# Side-chain replacements in a minibinder against a HIT domain-containing protein

The target is a HIT domain-containing protein from Devosiaceae.

Target sequence: MSAPADTVVGQRVALAREGRNPWLVARVSSGWVVMSDKQVVPGQLILLADPVVTTLNDLGPRERISFLTDMVLIGDALLAVTGCLRVNYDILGNTDPALHAHIVPRYVSETEERRVMPIWLYDWSTAELFSEDIHGELRRALGVEIARLTLAQAAE

Starting binder sequence: MTKEKLEELLKIFEEGEPEVQEEIAKIIESMLKEAEDEGDKEMVEILEILLDSVQIALQQEEQN

A model of the two together, with the target as the first chain:
């Protein structure tokens, strides 16, 4: 059983702290927002918990509220920037056992069959990899909106 | 006092062009120093997160 720091999440948080995470979108109170390395749908994000812990339930009560509030803040950014129909939120951890949340925009342009499925049922073998050429403007726009929403939250 | 400055920054952010973000970062840095001088640990944490987020957005802007 791996320590949380040794997981992919832990390694990517370490890269984010060093300014070397190539997927980096933004910093929020509970951690780091990155683009998923596979963009099954454009704008697919991950909130990586920092400090790195194993599960959501390992957080104290205030930290749980902070993590969940940040998930919604990131979802609000997706709605504003992409005009997606809705946001899906998934906290899993079976494959990579450190706390992270998938925050996934869902679009009317998805086929009717796909729109009723969680993205985990999509064919990931054909998914576009994140690339600056294709997703860089989207990454920048999401980072700006997340920063704006973080400022708005602090001003309340 | 600090909330009023944050609200002012928010308006600038919402109305400003991307290049104005450097000015926002400088204002946050000034507020951060004030919070540090006052020993306001909660505000320091908030401002550090805001500054990091704005600076990340600035770096991505430079890549365009």
């Amino acid at each position: 059983m791996s320590a949380p720091a040794d997981t992919v999440v832990g390694q990517r948080v370490a890269l984010a702290r060093e300014g070397r995470n190539p997927w980096l979108v933004a910093r929020v109170s509970s951690g780091w927002v990155v683009m998923s390395d596979k963009q099954v749908v454009p704008g697919q994000l991950i909130l990586l918990a920092d400090p790195v812990v194993t599960t959501l339930n390992d957080l104290g009560p205030r930290e749980r509220i902070s993590f969940l509030t940040d998930m919604v803040l990131i979802g609000d950014a997706l709605l504003a920037v992409t005009g997606c129909l809705r946001v899906n939120y998934d906290i899993l951890g079976n494959t990579d056992p450190a706390l992270h949340a998938h925050i996934v925009p869902r679009y009317v342009s998805e086929t009717e069959e796909r729109r009723v499925m969680p993205i985990w049922l999509y064919d990931w073998s054909t998914a576009e990899l994140f690339s600056e050429d294709i997703h860089g403007e989207l990454r920048r726009a999401l980072g700006v909106e997340i920063a704006r929403l973080t400022l708005a939250q602090a001003a309340e | 006092m600090t909330k009023e400055k944050l609200e002012e920054l928010l308006k600038i952010f919402e109305e400003g062009e991307p290049e104005v973000q450097e000015e926002i970062a400088k204002i946050i840095e000034s507020m951060l120093k004030e919070a540090e001088d006052e020993g306001d640990k909660e505000m320091v944490e908030i401002l550090e997160i805001l500054l990091d987020s704005v600076q990340i957005a600035l770096q991505q802007e430079e890549q365009n």

All structures and binding outcomes here are computed predictions of the interface and its quality, and none has been tested by experiment.

## E14R

The binder replacement E14R is expected to weaken the complex greatly. E14, in helix 1, packs against target R148 and forms a salt bridge with it. With arginine in its place, the binder cannot be reliably positioned on the target. Repulsion between the arginines may contribute, but there are no dependable new contacts to confirm this. The starting binder remains the parent sequence, the best so far and the basis of the next design.

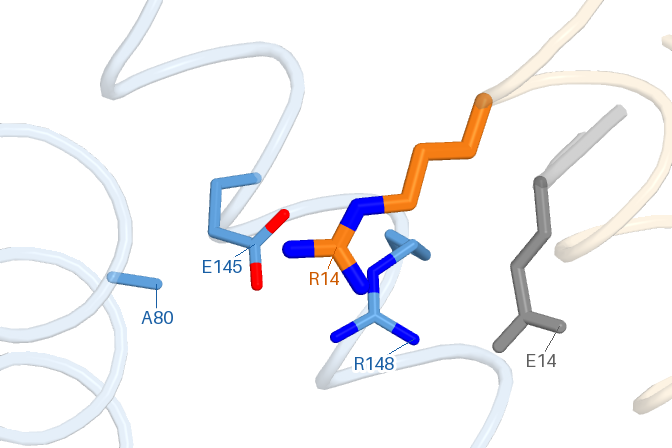
E14R, overlaid on the parent's pose near target A80, E145 and R148, with the old side chain gray, the new one orange and target residues blue. Each close-up shows one of several predicted models, with close polar atoms joined by dashes; the text follows the consensus of the predictions, so the two can differ.

## E48D

In silico, E48D should lower affinity for the target. Binder E48, in helix 3, only grazes target R27, whereas the shorter aspartate forms a salt bridge with it. Elsewhere, binder F13 loses its packing against target A147. That loss may offset the new charge pair, though the contacts do not settle the cause. The parent sequence is kept.

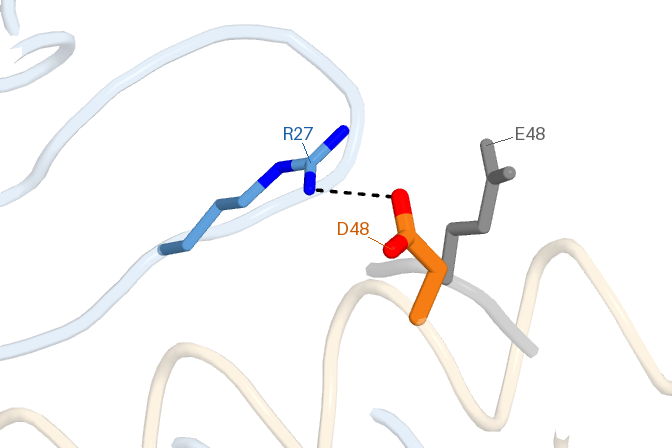
E48D beside target R27.

## A57I and Q59R

It seems that A57I and Q59R together favor predicted binding. Both lie in helix 3. Binder A57 packs against target V144 alone, while the larger isoleucine also reaches R140. Binder Q59 has no lasting contact, and arginine merely brushes target G19.

Helix 1 contacts also shift: binder E7, L10 and E14 gain target L151, A147 and V144, respectively, while binder K3 and L6 lose contacts at the target's C-terminus. Fuller nonpolar packing at position 57 is a plausible explanation, but neither replacement is tested alone. This design becomes the parent sequence.

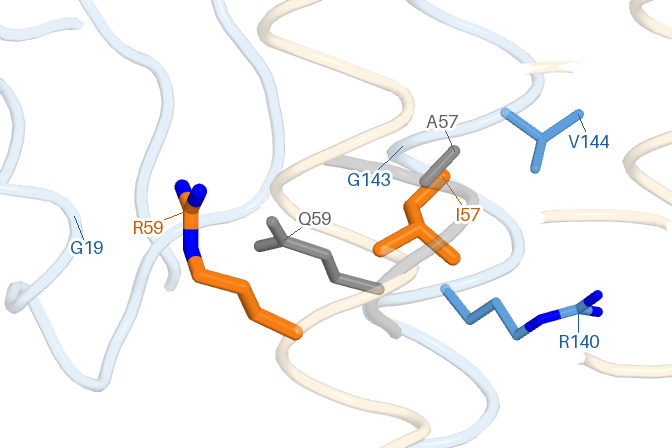
A57I and Q59R with target G19, R140, G143 and V144.

## E7N and I57E

If E7N and I57E are made, the binder is predicted to bind much worse. Position 7 packs against target L151 with either side chain. Glutamate at 57 forms a salt bridge with target R140 but gives up V144, and binder E45 gains a hydrogen bond to target S29. A charged group probably suits the surface around V144 poorly, although E7N may share the blame. Neither replacement is retained.

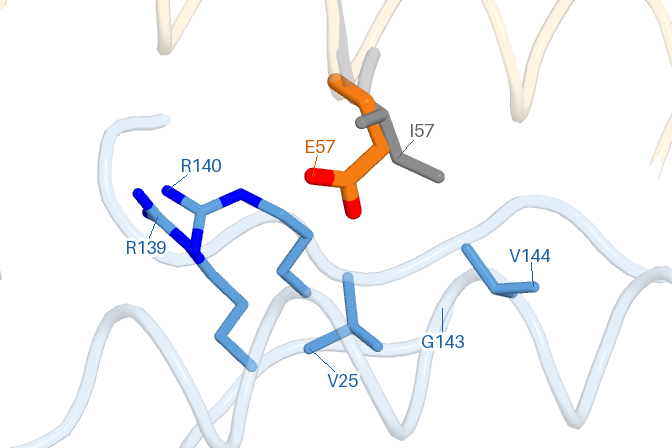
I57E among target V25, R139, R140, G143 and V144.

## D52E

D52E is expected to leave the strength of the complex essentially unchanged. Binder D52, in helix 3, packs against target R27 and forms a salt bridge with it. The longer glutamate loses the bridge but packs against both R27 and W32, while binder K3 gains contact with target L151. The added packing may compensate for the lost charge pair. The parent sequence keeps aspartate.

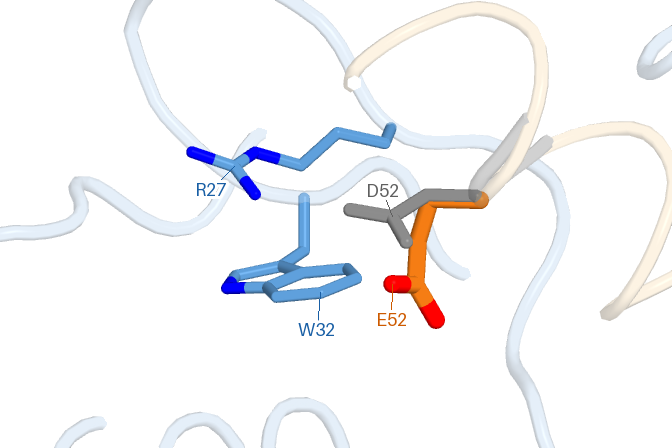
D52E next to target R27 and W32.

## L50V, D52P and R59E

In silico, L50V, D52P and R59E together should sharply lower affinity. Binder L50 packs against target A147, but the shorter valine makes no persistent contact. Proline at 52 still touches target R27 without the salt bridge, and position 59 stays at the fringe of target G19.

Binder I49 and I57 gain contacts with target T150 and G143, respectively. Even so, proline lacks a backbone amide hydrogen and may distort helix 3, compounding the lost leucine packing. The effects cannot be separated, and all three replacements are discarded.

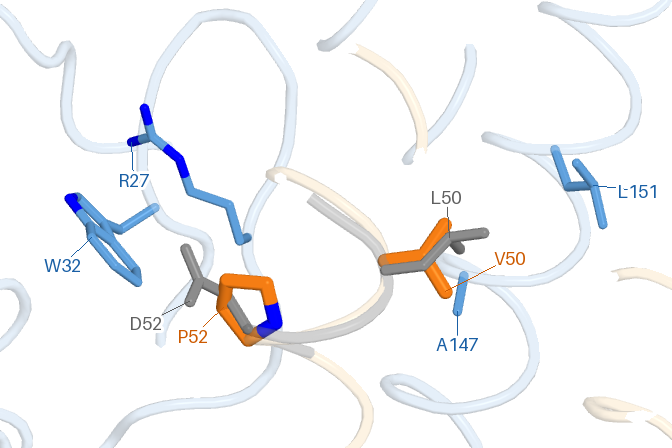
D52P and L50V with target R27, W32, A147 and L151.

## N64Q

It seems that N64Q is of little consequence for predicted binding. N64, the binder's C-terminal residue, hydrogen-bonds to target E132 and packs against it. Glutamine loses the packing but preserves the hydrogen bond, suggesting that either amide serves at this loop position. The parent sequence stands.

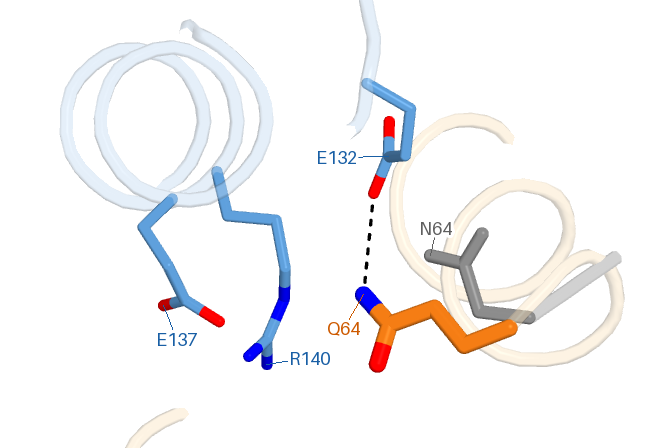
N64Q near target E132, E137 and R140.

## I57M

If I57M is made, the binder is predicted to bind about equally well. Isoleucine packs against target R140 and V144, and methionine against G143 and V144. Binder L10 also gains contact with target R148. Both side chains cover V144 with a sizable nonpolar group, which may matter more than their exact shape. Isoleucine stays.

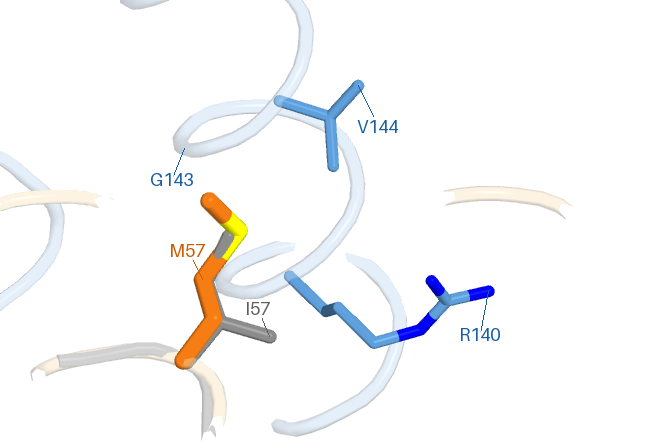
I57M against target R140, G143 and V144.

## S53T

S53T is expected to strengthen the complex. Binder S53, in helix 3, packs against target A26 and hydrogen-bonds to the backbone of R27, on a strand. Threonine preserves both interactions and adds packing against G143, on a target helix. Binder K3 also gains contact with target L151.

Glycine has no side chain, so G143 likely leaves room for threonine's extra methyl group while the hydroxyl keeps its partner. This design becomes the parent sequence.

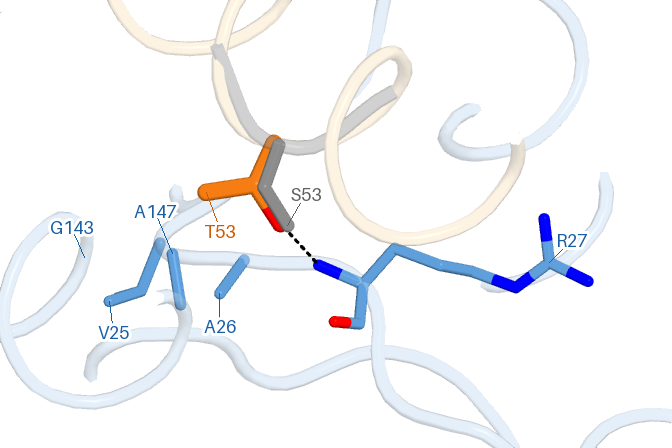
S53T among target V25, A26, R27, G143 and A147.

## I49N

In silico, I49N should lower affinity. Binder I49, in helix 3, lies across target R27, V28 and S29, whereas asparagine reaches only the first two. Binder L50 loses target A147, and binder I56 loses W32, despite new contacts from binder L10 to target V144 and R148 and from I56 to V25. The polar amide probably covers this strand less effectively than isoleucine. The parent sequence is kept.

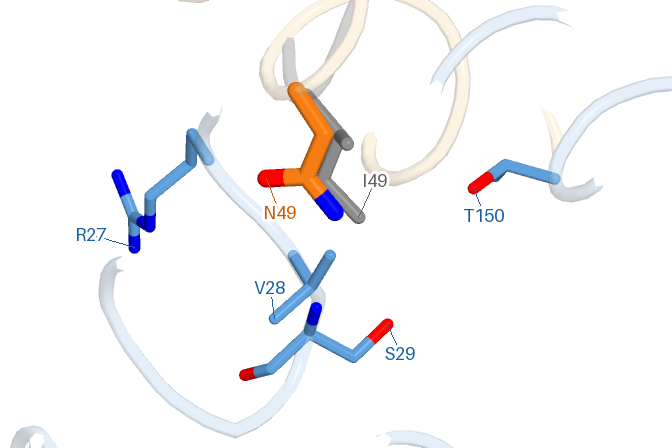
I49N with target R27, V28, S29 and T150.

## T53F

It seems that T53F is strongly unfavorable to predicted binding. Phenylalanine packs against target G143, V144 and A147 but loses threonine's contact with A26 and its hydrogen bond to the R27 backbone.

A few contacts appear elsewhere, but binder I49, L50 and I56 lose target S29, A147 and W32, respectively. The ring cannot replace the hydroxyl, and its bulk may also displace helix 3. Threonine stays.

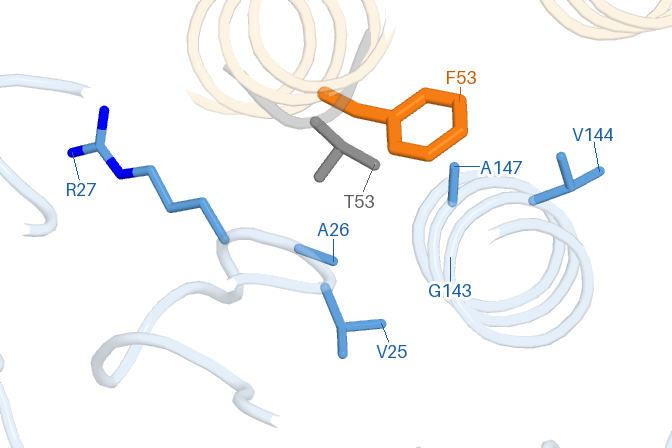
T53F among target V25, A26, R27, G143, V144 and A147.

## E42R, D52E and R59W

If E42R, D52E and R59W are made, the binder is predicted to bind worse. Binder E42, in helix 3, has no stable contact, while arginine hydrogen-bonds to the backbone of target A154. E52 again exchanges the salt bridge with target R27 for packing on W32, and binder I56 loses W32. Tryptophan at 59, like arginine, hardly reaches target G19.

D52E alone was neutral in an earlier parent sequence, which points toward the other replacements or their combination. The contacts offer no clear cause, and the design is set aside.

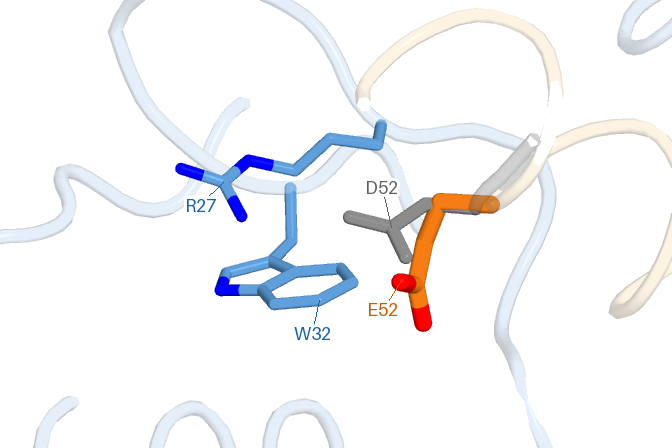
D52E beside target R27 and W32.

## E14K and E42R

E14K with E42R is expected to leave the complex about as strong as before. Lysine at binder position 14 keeps the packing against target V144 but loses the salt bridge with R148. R42 again adds a hydrogen bond to the backbone of target A154.

The gain and loss may cancel, or both may be small. A positive charge at 14 is thus tolerated in this setting, so charge alone is unlikely to explain E14R. The parent sequence is unchanged.

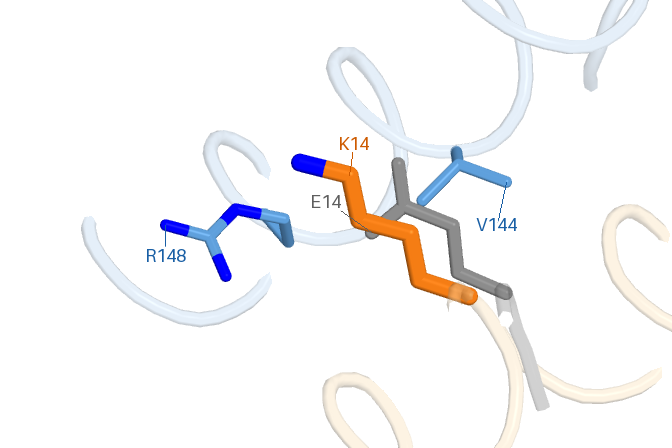
E14K near target V144 and R148.

## E45Q, I56N and Q60V

In silico, E45Q, I56N and Q60V together should greatly lower affinity. All three lie in helix 3. Glutamine at 45 loses the hydrogen bond to target S29. Binder I56 packs against target L24, A26 and W32, whereas asparagine retains only L24, adding a hydrogen bond to its backbone.

Valine at 60 still touches target R139 but cannot reproduce glutamine's hydrogen bonds to R139 and the L24 backbone. Binder D52 gains contact with target W32. Lost nonpolar packing and lost hydrogen bonds probably both contribute, and none of the replacements is kept.

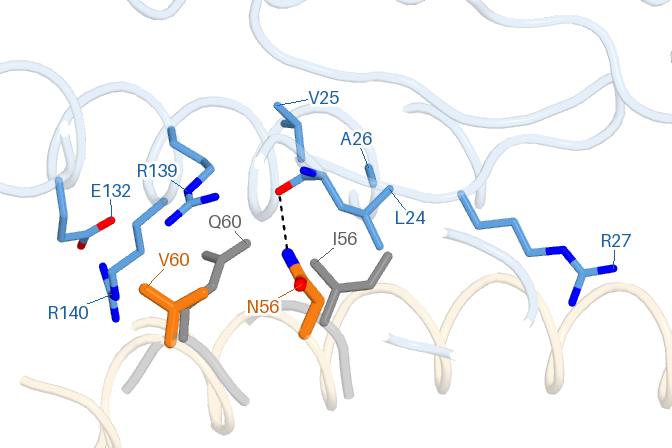
I56N and Q60V with target L24, V25, A26, R27, E132, R139 and R140.

## K3Y, E14D and I28M

It seems that K3Y, E14D and I28M together favor predicted binding. In helix 1, binder K3 packs against target L151 and A155, and tyrosine adds A154. Aspartate at 14 keeps contact with target V144 but switches its salt bridge from R148 to R140, which it also hydrogen-bonds through the backbone. Binder position 28, in helix 2, has no regular target contact with either side chain.

Binder I46 gains packing against target T150 and L151, and binder L50 gains T150. Broader coverage of this target helix and the new charge pairing could both help, but no single replacement can be credited. This design becomes the parent sequence.

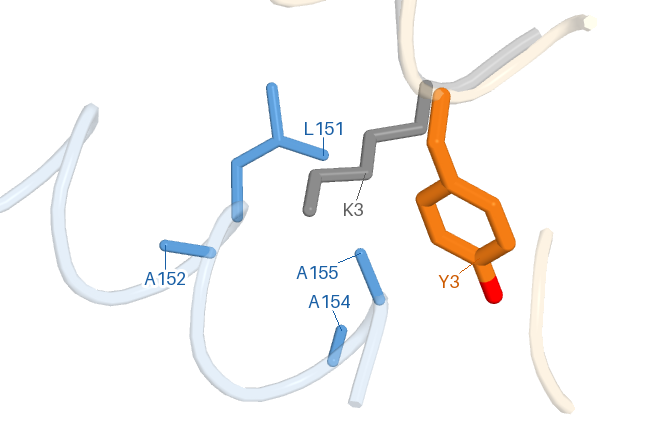
K3Y against target L151, A152, A154 and A155.

## E7H, L50M and I56Y

If E7H, L50M and I56Y are made, the binder is predicted to bind far worse. Histidine at 7 adds target A152 to the existing L151 contact. Methionine at 50 keeps target L151 but loses A147 and T150. Tyrosine at 56 hydrogen-bonds to target R139 and the backbones of N21 and L24, but abandons isoleucine's packing against V25, A26 and W32.

Binder Q60 also loses its hydrogen bond to the target L24 backbone, while contacts appear with target R140 and R148. The new interactions apparently fail to repay the lost packing, though each replacement's share is unknown. The parent sequence stands.

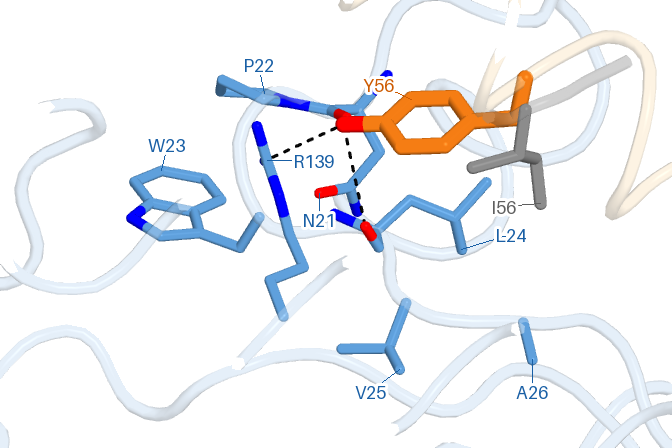
I56Y with target N21, P22, W23, L24, V25, A26 and R139.

## T53V

T53V is expected to weaken the complex greatly. Valine has nearly threonine's shape, with a methyl group in place of the hydroxyl. It keeps target A26 and G143 and adds A147, but cannot hydrogen-bond to the R27 backbone.

Other contacts shift in both directions, with binder I46 losing target T150 and L151, and binder I49 trading S29 for T150. Since size hardly changes, the missing hydroxyl is the likeliest cause, consistent with the phenylalanine result. Threonine is retained.

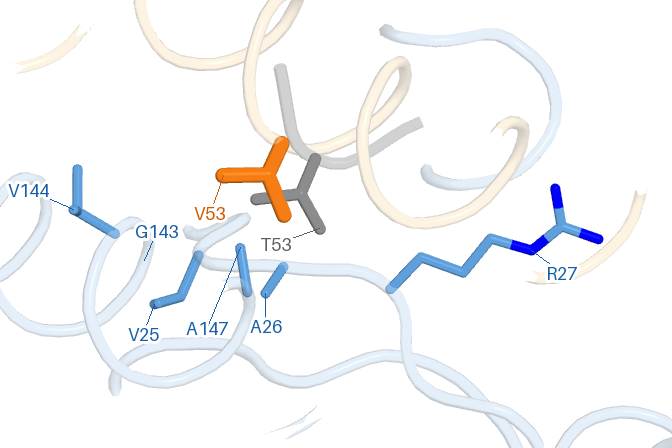
T53V among target V25, A26, R27, G143, V144 and A147.

## What the predictions favor

The best design carries K3Y, E14D, I28M, S53T, A57I and Q59R. Its interface is modelled with confidence, and it is predicted to bind far better than the starting binder.

Final binder sequence: MTYEKLEELLKIFDEGEPEVQEEIAKIMESMLKEAEDEGDKEMVEILEILLDTVQIILRQEEQN

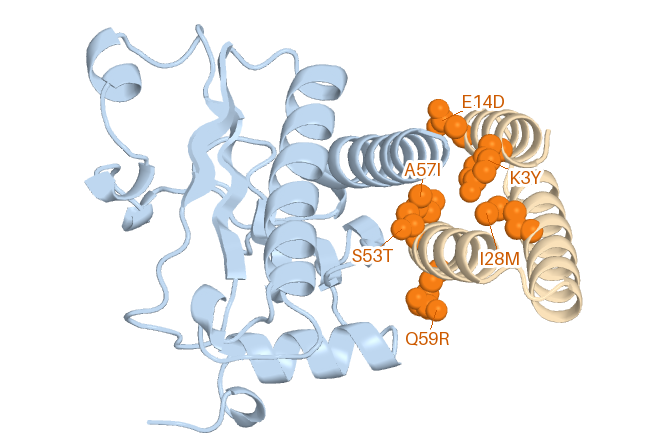
The final complex, with the target pale blue, the binder pale orange and side chains that differ from the start shown as orange spheres.

The predictions favor a binder whose helix 3 spans the target's V25 to V28 strand and the helical surface around G143 to L151. The clearest preference is threonine at binder position 53, with a hydroxyl for the target R27 backbone and a methyl group for G143. Around it, nonpolar side chains carry the packing: binder I49 and I56 on the strand, and I46, L50 and I57 on the helix. Methionine also serves at 57. The evidence for 50 and 56 comes only from combined replacements, and position 46 is not varied.

From helix 1, binder Y3, L6, E7 and L10 gather around target L151. Polar contacts complete the interface: binder D14 and E61 pair with target R140, binder Q60 hydrogen-bonds to target R139 and the L24 backbone, and an amide at binder position 64 meets target E132. Either acidic residue can serve at binder position 52.

The predictions argue against removing the hydroxyl at binder position 53, placing arginine at 14, or shortening E48 to aspartate. Proline within helix 3 is also suspect. More generally, they disfavor exchanging nonpolar packing at 49, 56 or 57 for polar groups, even when the exchange brings a new hydrogen bond or salt bridge.